Designing a minibinder against a Corallococcus glycosyl hydrolase

The target was a glycosyl hydrolase family protein from Corallococcus, possibly a single domain of it.

Target sequence: MNKYLHTENGVHMVAALTPKIPGANASGGLPAGRYAVRFRADAVPGYKVAWLLWPDSEVWPRDGEIDFPEGDLNGTISGFMHRQNGTSGGDQDAASSSARFTSWHTAIIEWSPGRCRFILDGTVILDKTSRVPNTSMHWVIQTETDLSGTPPSNSAAGNVQIDWVAVWVPK

Starting minibinder sequence: GKYKLILPIFNTTNPDGSVDTVTVTISDIDDDEEGELTVTTTDADGNSTTTTQDITKDDFDPEDDDPEDLMKKFDLR

This is the structural model for those sequences.
């Protein structure tokens, strides 16, 4: 799968996708799961990815959020767990890496109520057991303009590539 | 096992350069029971074919094995 980031008629073109998961609830959510993506992206300044679990309740920050992989495409891969009973966007646990988006990586979210792990290329970079989101969540694969407040150049362009996506659905 | 494996996004390239979308589902595999591997291939025209076969944890363990090993073992690429 290939997502082309570019500017068209002065609009910065981005994408969002929620994979269809057999056995998910009516919102597309699960109460727990393991979510893996194999990916790379061009280092496109002014753009980022955020591949995340979003609460089916739509109540943020209270019901948290789980973001991995996330980061500016011209930077390194990070992850964030926004905590259950969250009070702000900064009420989160964060993990960083030295890995750039320009190489192929496998990122895994392992999540259940009571535990959340981020695994990058077989290395655990986050392992939390406190204030883990504990309501049903659905998976969103999105690209966006970054959070710098400076728009991307209209000439900035490149691709986000997904080789495969895998989901382990609880029985 | 605790989980059912699903690959909702997976593409394969044919010898002629066309791209098929492949969806893989593995049903529950308990330690001593057979599970079912279901593969649905959708071509660029939207035509789909589905195959099923029996699978055990000796073939692939959804809880411990890497999805790339599944793709290699069953020639899904």
């Amino acid at each position: 799968m290939n997502k082309y980031l570019h500017t068209e008629n002065g609009v910065h073109m981005v994408a969002a996708l929620t994979p269809k998961i057999p056995g998910a609830n009516a919102s597309g959510g699960l109460p727990a799961g393991r979510y893996a993506v194999r990916f790379r992206a061009d280092a496109v300044p002014g753009y980022k990815v955020a591949w995340l679990l979003w609460p089916d309740s739509e109540v943020w920050p209270r019901d948290g959020e789980i973001d991995f992989p996330e980061g500016d495409l011209n930077g390194t891969i990070s992850g964030f767990m926004h905590r259950q009973n969250g009070t702000s966007g900064g009420d989160q646990d964060a993990a960083s890496s030295s890995a750039r988006f320009t190489s192929w990586h496998t990122a895994i979210i392992e999540w259940s109520p009571g535990r959340c792990r981020f695994i990058l290329d077989g290395t655990v970079i986050l392992d939390k057991t406190s204030r883990v989101p504990n309501t049903s969540m659905h998976w969103v694969i999105q690209t966006e303009t970054d959070l710098s407040g400076t728009p991307p150049s209209n000439s900035a362009a490149g691709n986000v590539q997904i080789d495969w996506v895998a989901v382990w659905v609880p029985k | 096992g605790k989980y059912k494996l699903i690959l909702p996004i997976f593409n394969t390239t044919n010898p002629d350069g066309s791209v098929d979308t492949v969806t893989v589902t593995i049903s529950d595999i308990d330690d001593d029971e057979e599970g079912e591997l279901t593969v649905t291939t959708t071509d660029a025209d939207g035509n789909s074919t589905t195959t099923t076969q029996d699978i055990t944890k000796d073939d692939f363990d959804p809880e411990d094995d890497d999805p790339e090993d599944l793709m290699k073992k069953f020639d899904l690429r």

All structures and effects on binding described here were computed with a model, and none was measured.

The first design carried K2R and D30K and was predicted to diminish binding. Binder R2 kept the backbone hydrogen bond that K2 made with target K171 and also lay against that residue, while K30 lost the faint contact D30 had with it. Binder P8 and I9 lost some hydrophobic contacts too. Removing negative charge near a lysine may have been unfavorable, but neither mutation was tested alone. The starting design remained the parent.

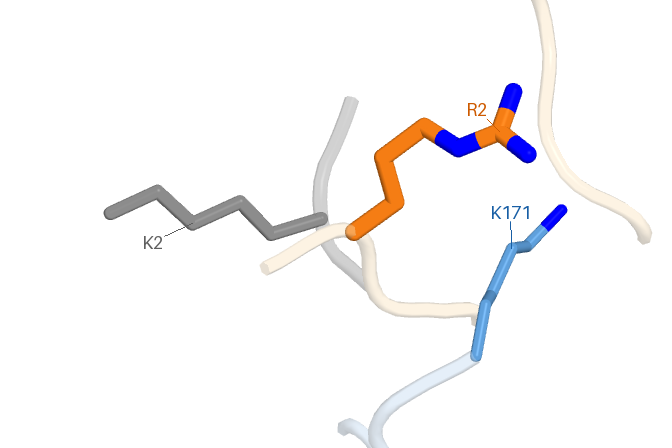
K2R beside target K171, with the old side chain in gray, the new one in orange and the target in blue. Here and below, any dashes link polar atoms that lie close in one sampled model; the text follows the consensus of the predictions, so the two can differ.

E68H made the binder far less likely to bind, by the model. In the parent, E68 on the binder's first helix formed a salt bridge with target R38, despite the nearby like charge of target D163. With histidine there, the model could not place the binder reliably. Histidine is mostly neutral, so the salt bridge was probably an important anchor. E68 stayed.

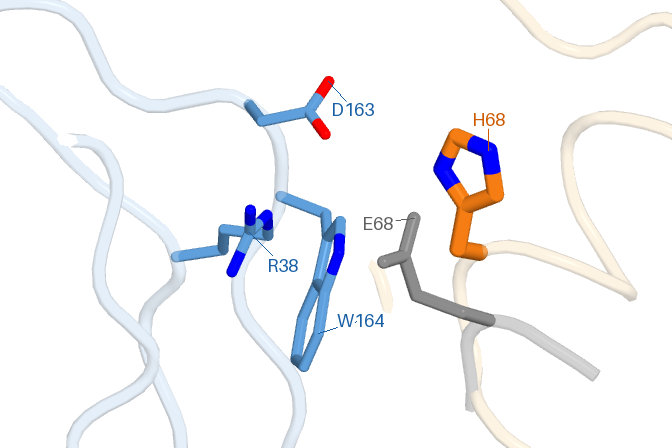
E68H with target R38, D163 and W164.

L7I and P8E, both in the binder's first strand, were predicted to boost binding greatly. L7 had rested on target A166, whereas I7 only grazed the area. P8 had touched target P19, V165 and V167; E8 stayed against V165 and took over the backbone hydrogen bond to it from binder I9. Binder F10 now reached target M1 and I162 and formed a backbone hydrogen bond with D163. Proline lacks an amide hydrogen, so its removal plausibly let the strand pair further along the target in a shifted register, although the mutations were not separated. This design became the parent.

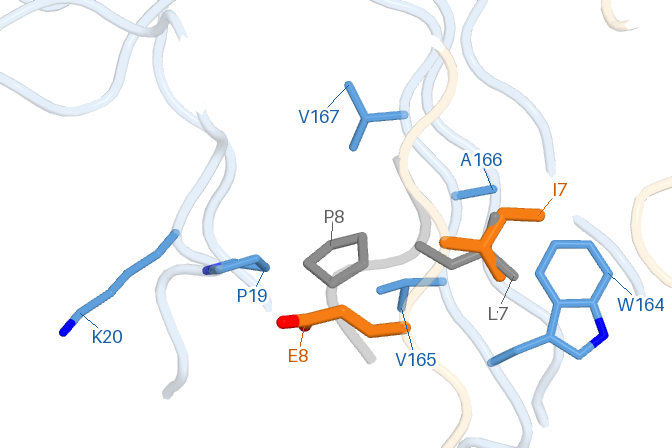
P8E and L7I with target P19, K20 and W164 through V167.

The combination of F10L, D66S and P67V was expected to reduce affinity. Binder F10 had lain against target M1, I162, W164 and V165. The smaller leucine added a backbone hydrogen bond with M1 but no longer reached W164 or V165. S66 lost a marginal contact with W164, V67 touched target W164 and W168 as proline had, and binder P62 lost its hydrogen bond to W168. Poorer filling at position 10 was one possible cause. The parent was kept.

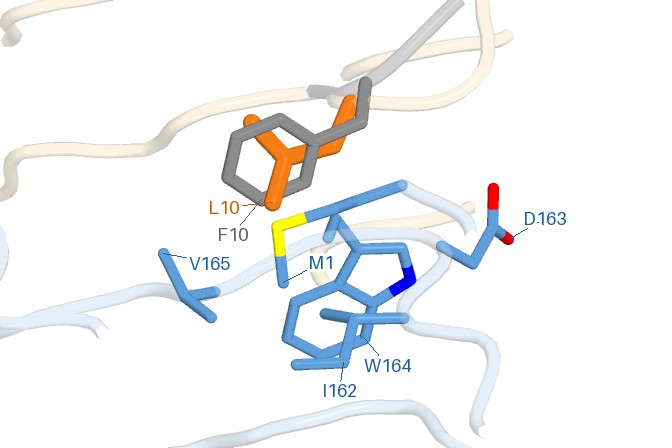
F10L with target M1 and I162 through V165.

K4M made the binder more likely to bind, by the model. In the binder's first strand, K4 had offered a backbone hydrogen bond to target V169. Methionine preserved it and added side-chain contacts with target P22 and V169, while binder I9 settled against W164. A flexible, uncharged side chain probably suited this nonpolar patch better than lysine did. K4M was carried forward.

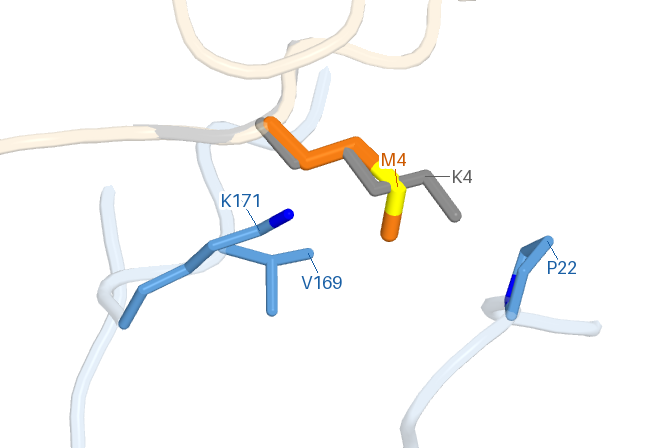
K4M with target P22, V169 and K171.

Together, I6L, F10I and R77F were predicted to diminish binding sharply. Binder L6 kept the contacts of isoleucine and added target I21. I10 lost the reach of phenylalanine to target W164 and V165, and F77 gave up the salt bridge between the binder's terminal arginine and target D163. Binder M4 also slipped off the side chain of V169. The losses at positions 10 and 77 were the likelier causes, and the parent stood.

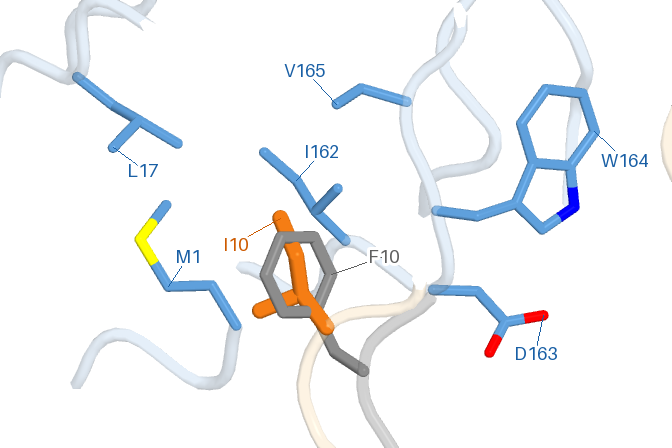
F10I with target M1, L17 and I162 through V165.

The pair I7M and E68W was expected to lower affinity. Binder M7 lay against target W164 and A166, which isoleucine had only brushed. W68, however, made no lasting contact with the target, whereas E68 had bridged to R38 and both touched and hydrogen-bonded to W164. As with histidine, loss of the carboxylate was a plausible explanation. Neither mutation was retained.

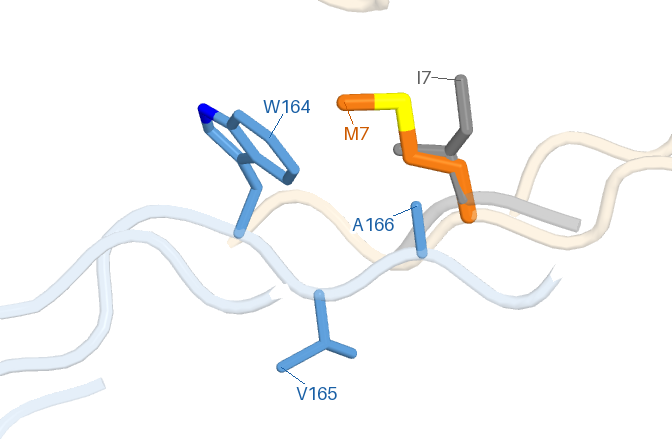
I7M with target W164, V165 and A166.

I6L with E8K left predicted binding essentially unchanged. Binder L6 again added target I21 while keeping the contact with P22 and the backbone hydrogen bond to V167. K8 met target V165 just as glutamate had. Tolerance of a charge reversal suggested that position 8 worked mainly through its backbone, and the result made I6L a less likely cause of the earlier sharp drop. The parent was unchanged.

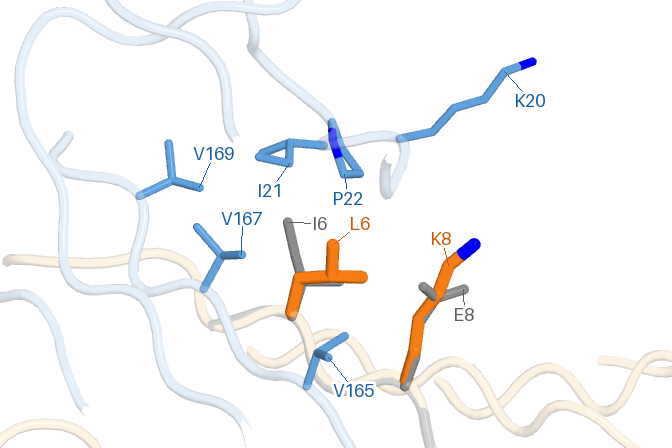
I6L and E8K with target K20, I21, P22, V165, V167 and V169.

F10P on its own made the binder less likely to bind, by the model. Binder P10 only skimmed target I162, D163 and W164, losing both the hydrophobic contacts of phenylalanine and its backbone hydrogen bond with D163. Binder I9 also came away from W164. Proline can neither donate that bond nor reach as far as the aromatic ring, and both limits probably mattered. F10 stayed.

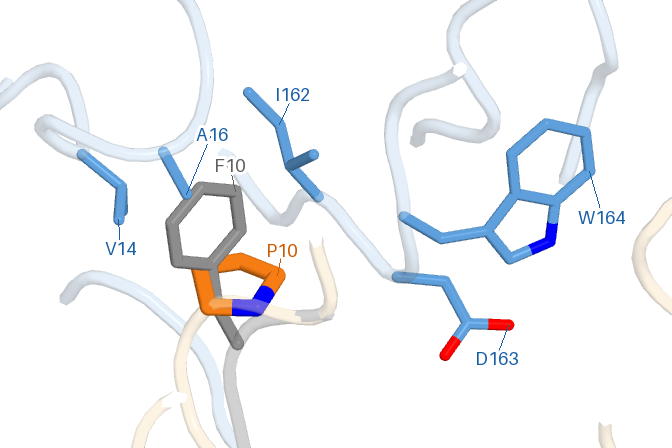
F10P, with the old binder laid onto the new pose, near target V14, A16, I162, D163 and W164.

L5F had no appreciable effect on expected affinity. In the binder's first strand, L5 rested on target W168, and phenylalanine touched A166 as well. Binder I7 gained contacts with W164 and A166, but E8 lost packing against V165, and I9 and E68 against W164. These changes may have offset one another, and the parent kept its leucine.

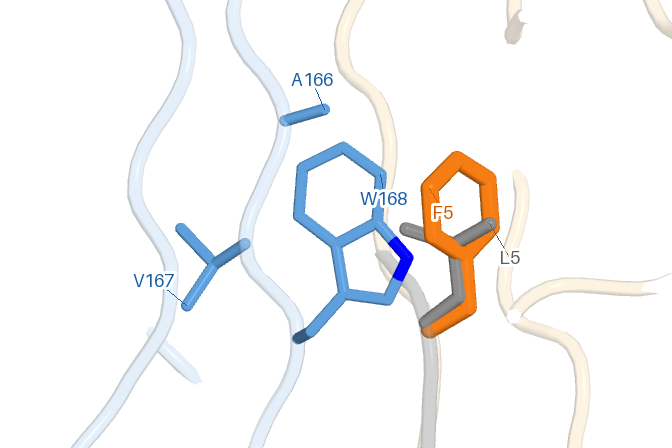
L5F with target A166, V167 and W168.

A design combining I7L, S27D and E34P was predicted to boost binding. Binder L7 sat against target W164, where isoleucine had made only light contact. In the binder's second strand, S27 had not engaged the target, but D27 formed a salt bridge with K171. Loop position 34 stayed clear of the target before and after. Either new contact could have helped, as could a stiffer loop. All three mutations passed into the new parent.

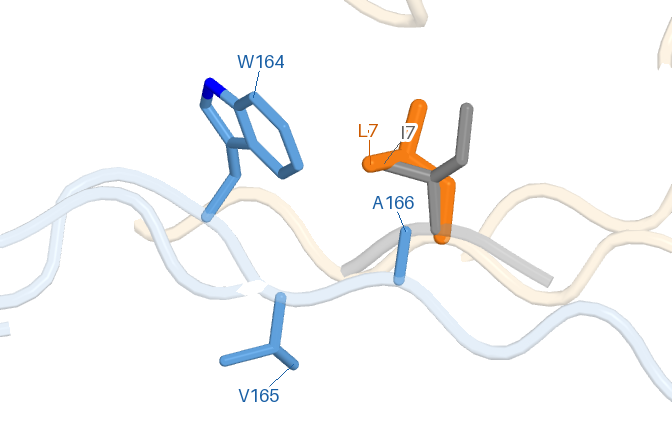
I7L with target W164, V165 and A166.

With I9L, T12Q and M71I, the binder was about as likely to bind as the parent, by the model. Binder L9 pressed more closely on target D163 and W164 than isoleucine had, Q12 came just within reach of target M1 and N2, and I71 covered W164 as methionine had. The added contacts brought no evident benefit, and the mutations were dropped.

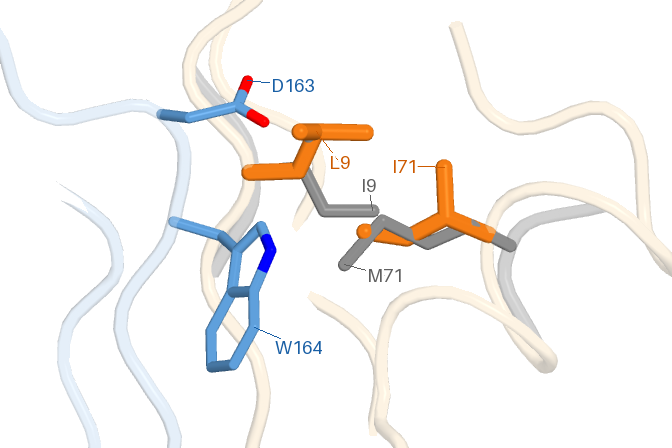
I9L and M71I with target D163 and W164.

G1S, K2N and T41I together were predicted to be neutral for binding. Binder positions 1 and 41 made no persistent contact with the target in either form. N2 kept the backbone hydrogen bond with target K171, an interaction that does not call for a particular side chain. The parent was retained.

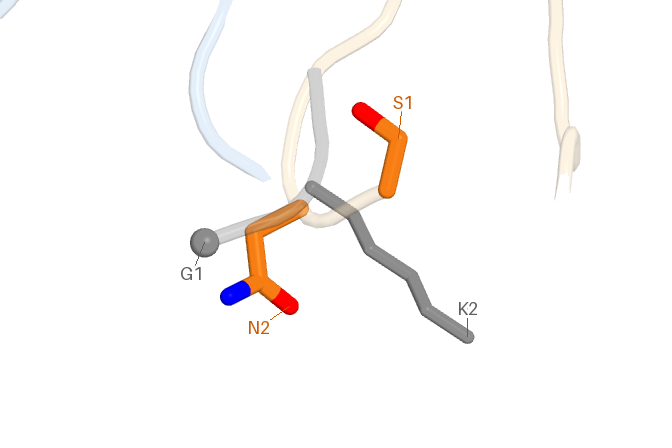
K2N and G1S, with no target residue close enough to be drawn.

M4E, F10P and T41I were expected to reduce affinity severely. Binder E4 kept the backbone hydrogen bond with target V169, but its side chain left P22 and V169 for K171. P10 touched only target M1 and lost the bond to D163, while I41 again stayed off the interface. The drop exceeded that for F10P alone in an earlier parent, which suggested that a charge in place of M4 added to the cost. The design was set aside.

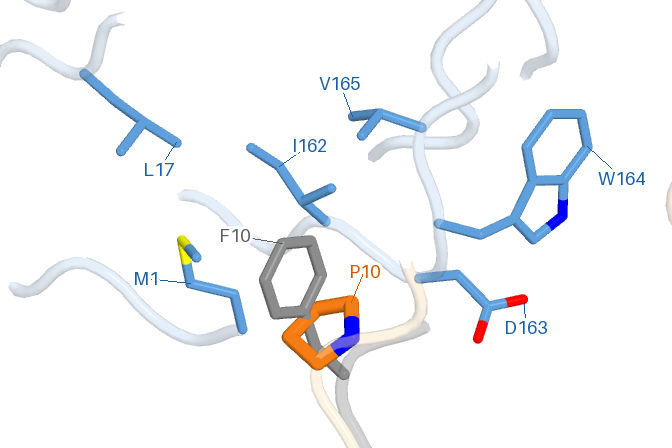
F10P with target M1, L17 and I162 through V165.

E36T made no real difference to predicted binding. This position lay in the binder's third strand, and neither glutamate nor threonine engaged the target, which probably explained the indifference. The parent kept E36.

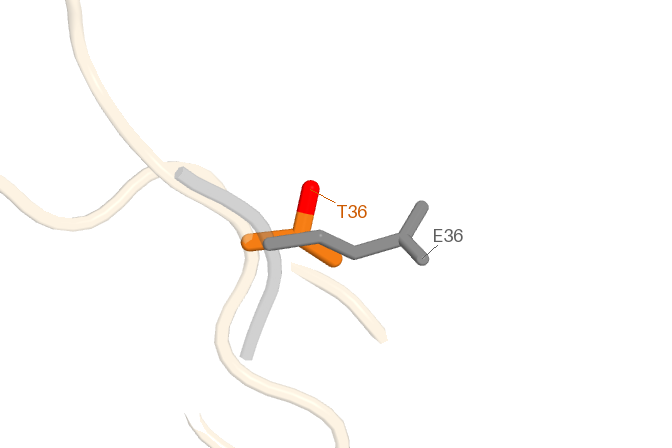
E36T, with no target residue near enough to be shown.

L5F, now tried in the newer parent, again left expected affinity about level. Binder F5 added target A166 to the contact that leucine made with W168, while binder M4 lost its side-chain contact with V169. The site appeared to accept either hydrophobic residue, and L5 was kept.

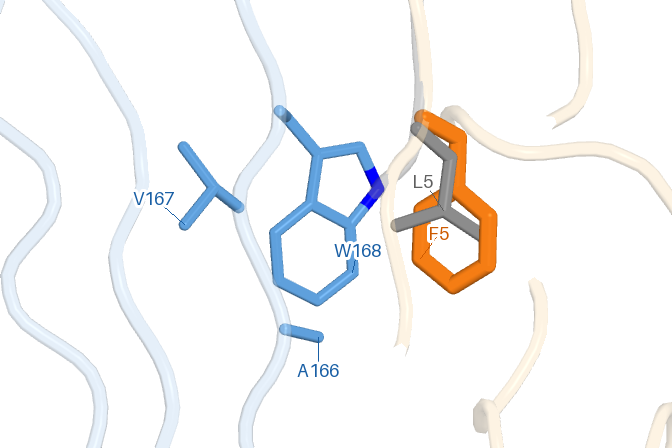
L5F beside target A166, V167 and W168.

Y3W, D27V and I29P made the binder much less likely to bind, by the model. Binder W3 kept the contacts of tyrosine with target W168 and P170 and extended to G33 and V169. V27 could not form the salt bridge with target K171, and neighboring binder D28 lost its own, although position 29 never engaged the target. Binder M4 and I6 also lost contact with V169 and I21, respectively. The broken salt bridges were a likely cause, but the bulkier ring or the proline may have contributed. The parent was kept.

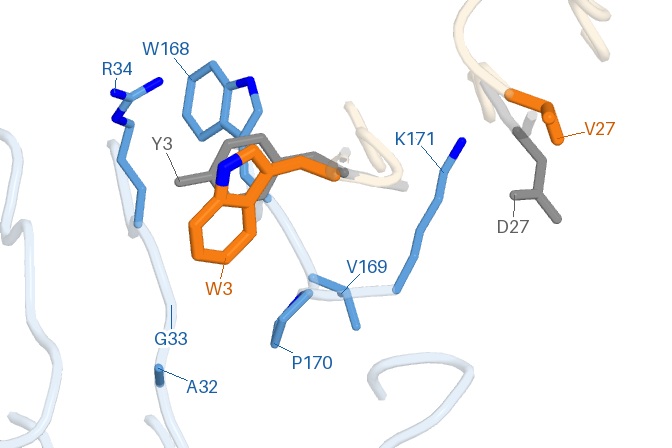
Y3W and D27V with target A32 through R34 and W168 through K171.

The best design overall was therefore the parent established by I7L, S27D and E34P. It differed from the start by K4M, P8E, S27D and E34P, since position 7 had returned to leucine. It had a confidently modelled interface and was predicted to bind far better than the starting design.

Final minibinder sequence: GKYMLILEIFNTTNPDGSVDTVTVTIDDIDDDEPGELTVTTTDADGNSTTTTQDITKDDFDPEDDDPEDLMKKFDLR

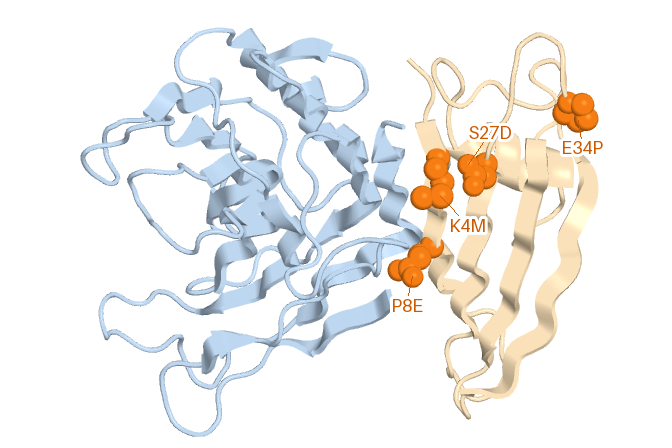
The final complex, with the target in pale blue, the binder in pale orange and side chains that differ from the start as orange spheres.

For this target, the predictions favored a binder strand paired along the target's C-terminal segment, with backbone hydrogen bonds from binder positions 2, 4, 6, 8 and 10 to target K171, V169, V167, V165 and D163. Positions 2 and 8 tolerated different polar side chains. Position 4 did best with methionine against target P22 and V169, and position 10 with phenylalanine against target M1, I162, W164 and V165. Leucine or phenylalanine suited position 5, and isoleucine or leucine position 6. The target's tryptophans were covered by nonpolar or aromatic binder residues, W168 by Y3, L5 and P67, and W164 by L7, P67 and M71.

Around this core, the predictions favored complementary charges: glutamate at binder position 68 for target R38, aspartates at 27 and 28 for K171, and arginine at 77 for D163. Only the role of E68 was tested by a single mutation. The changes to avoid, by the model, were proline at positions 8 or 10, a smaller side chain at 10, a charged one at 4, and removal of those salt bridges.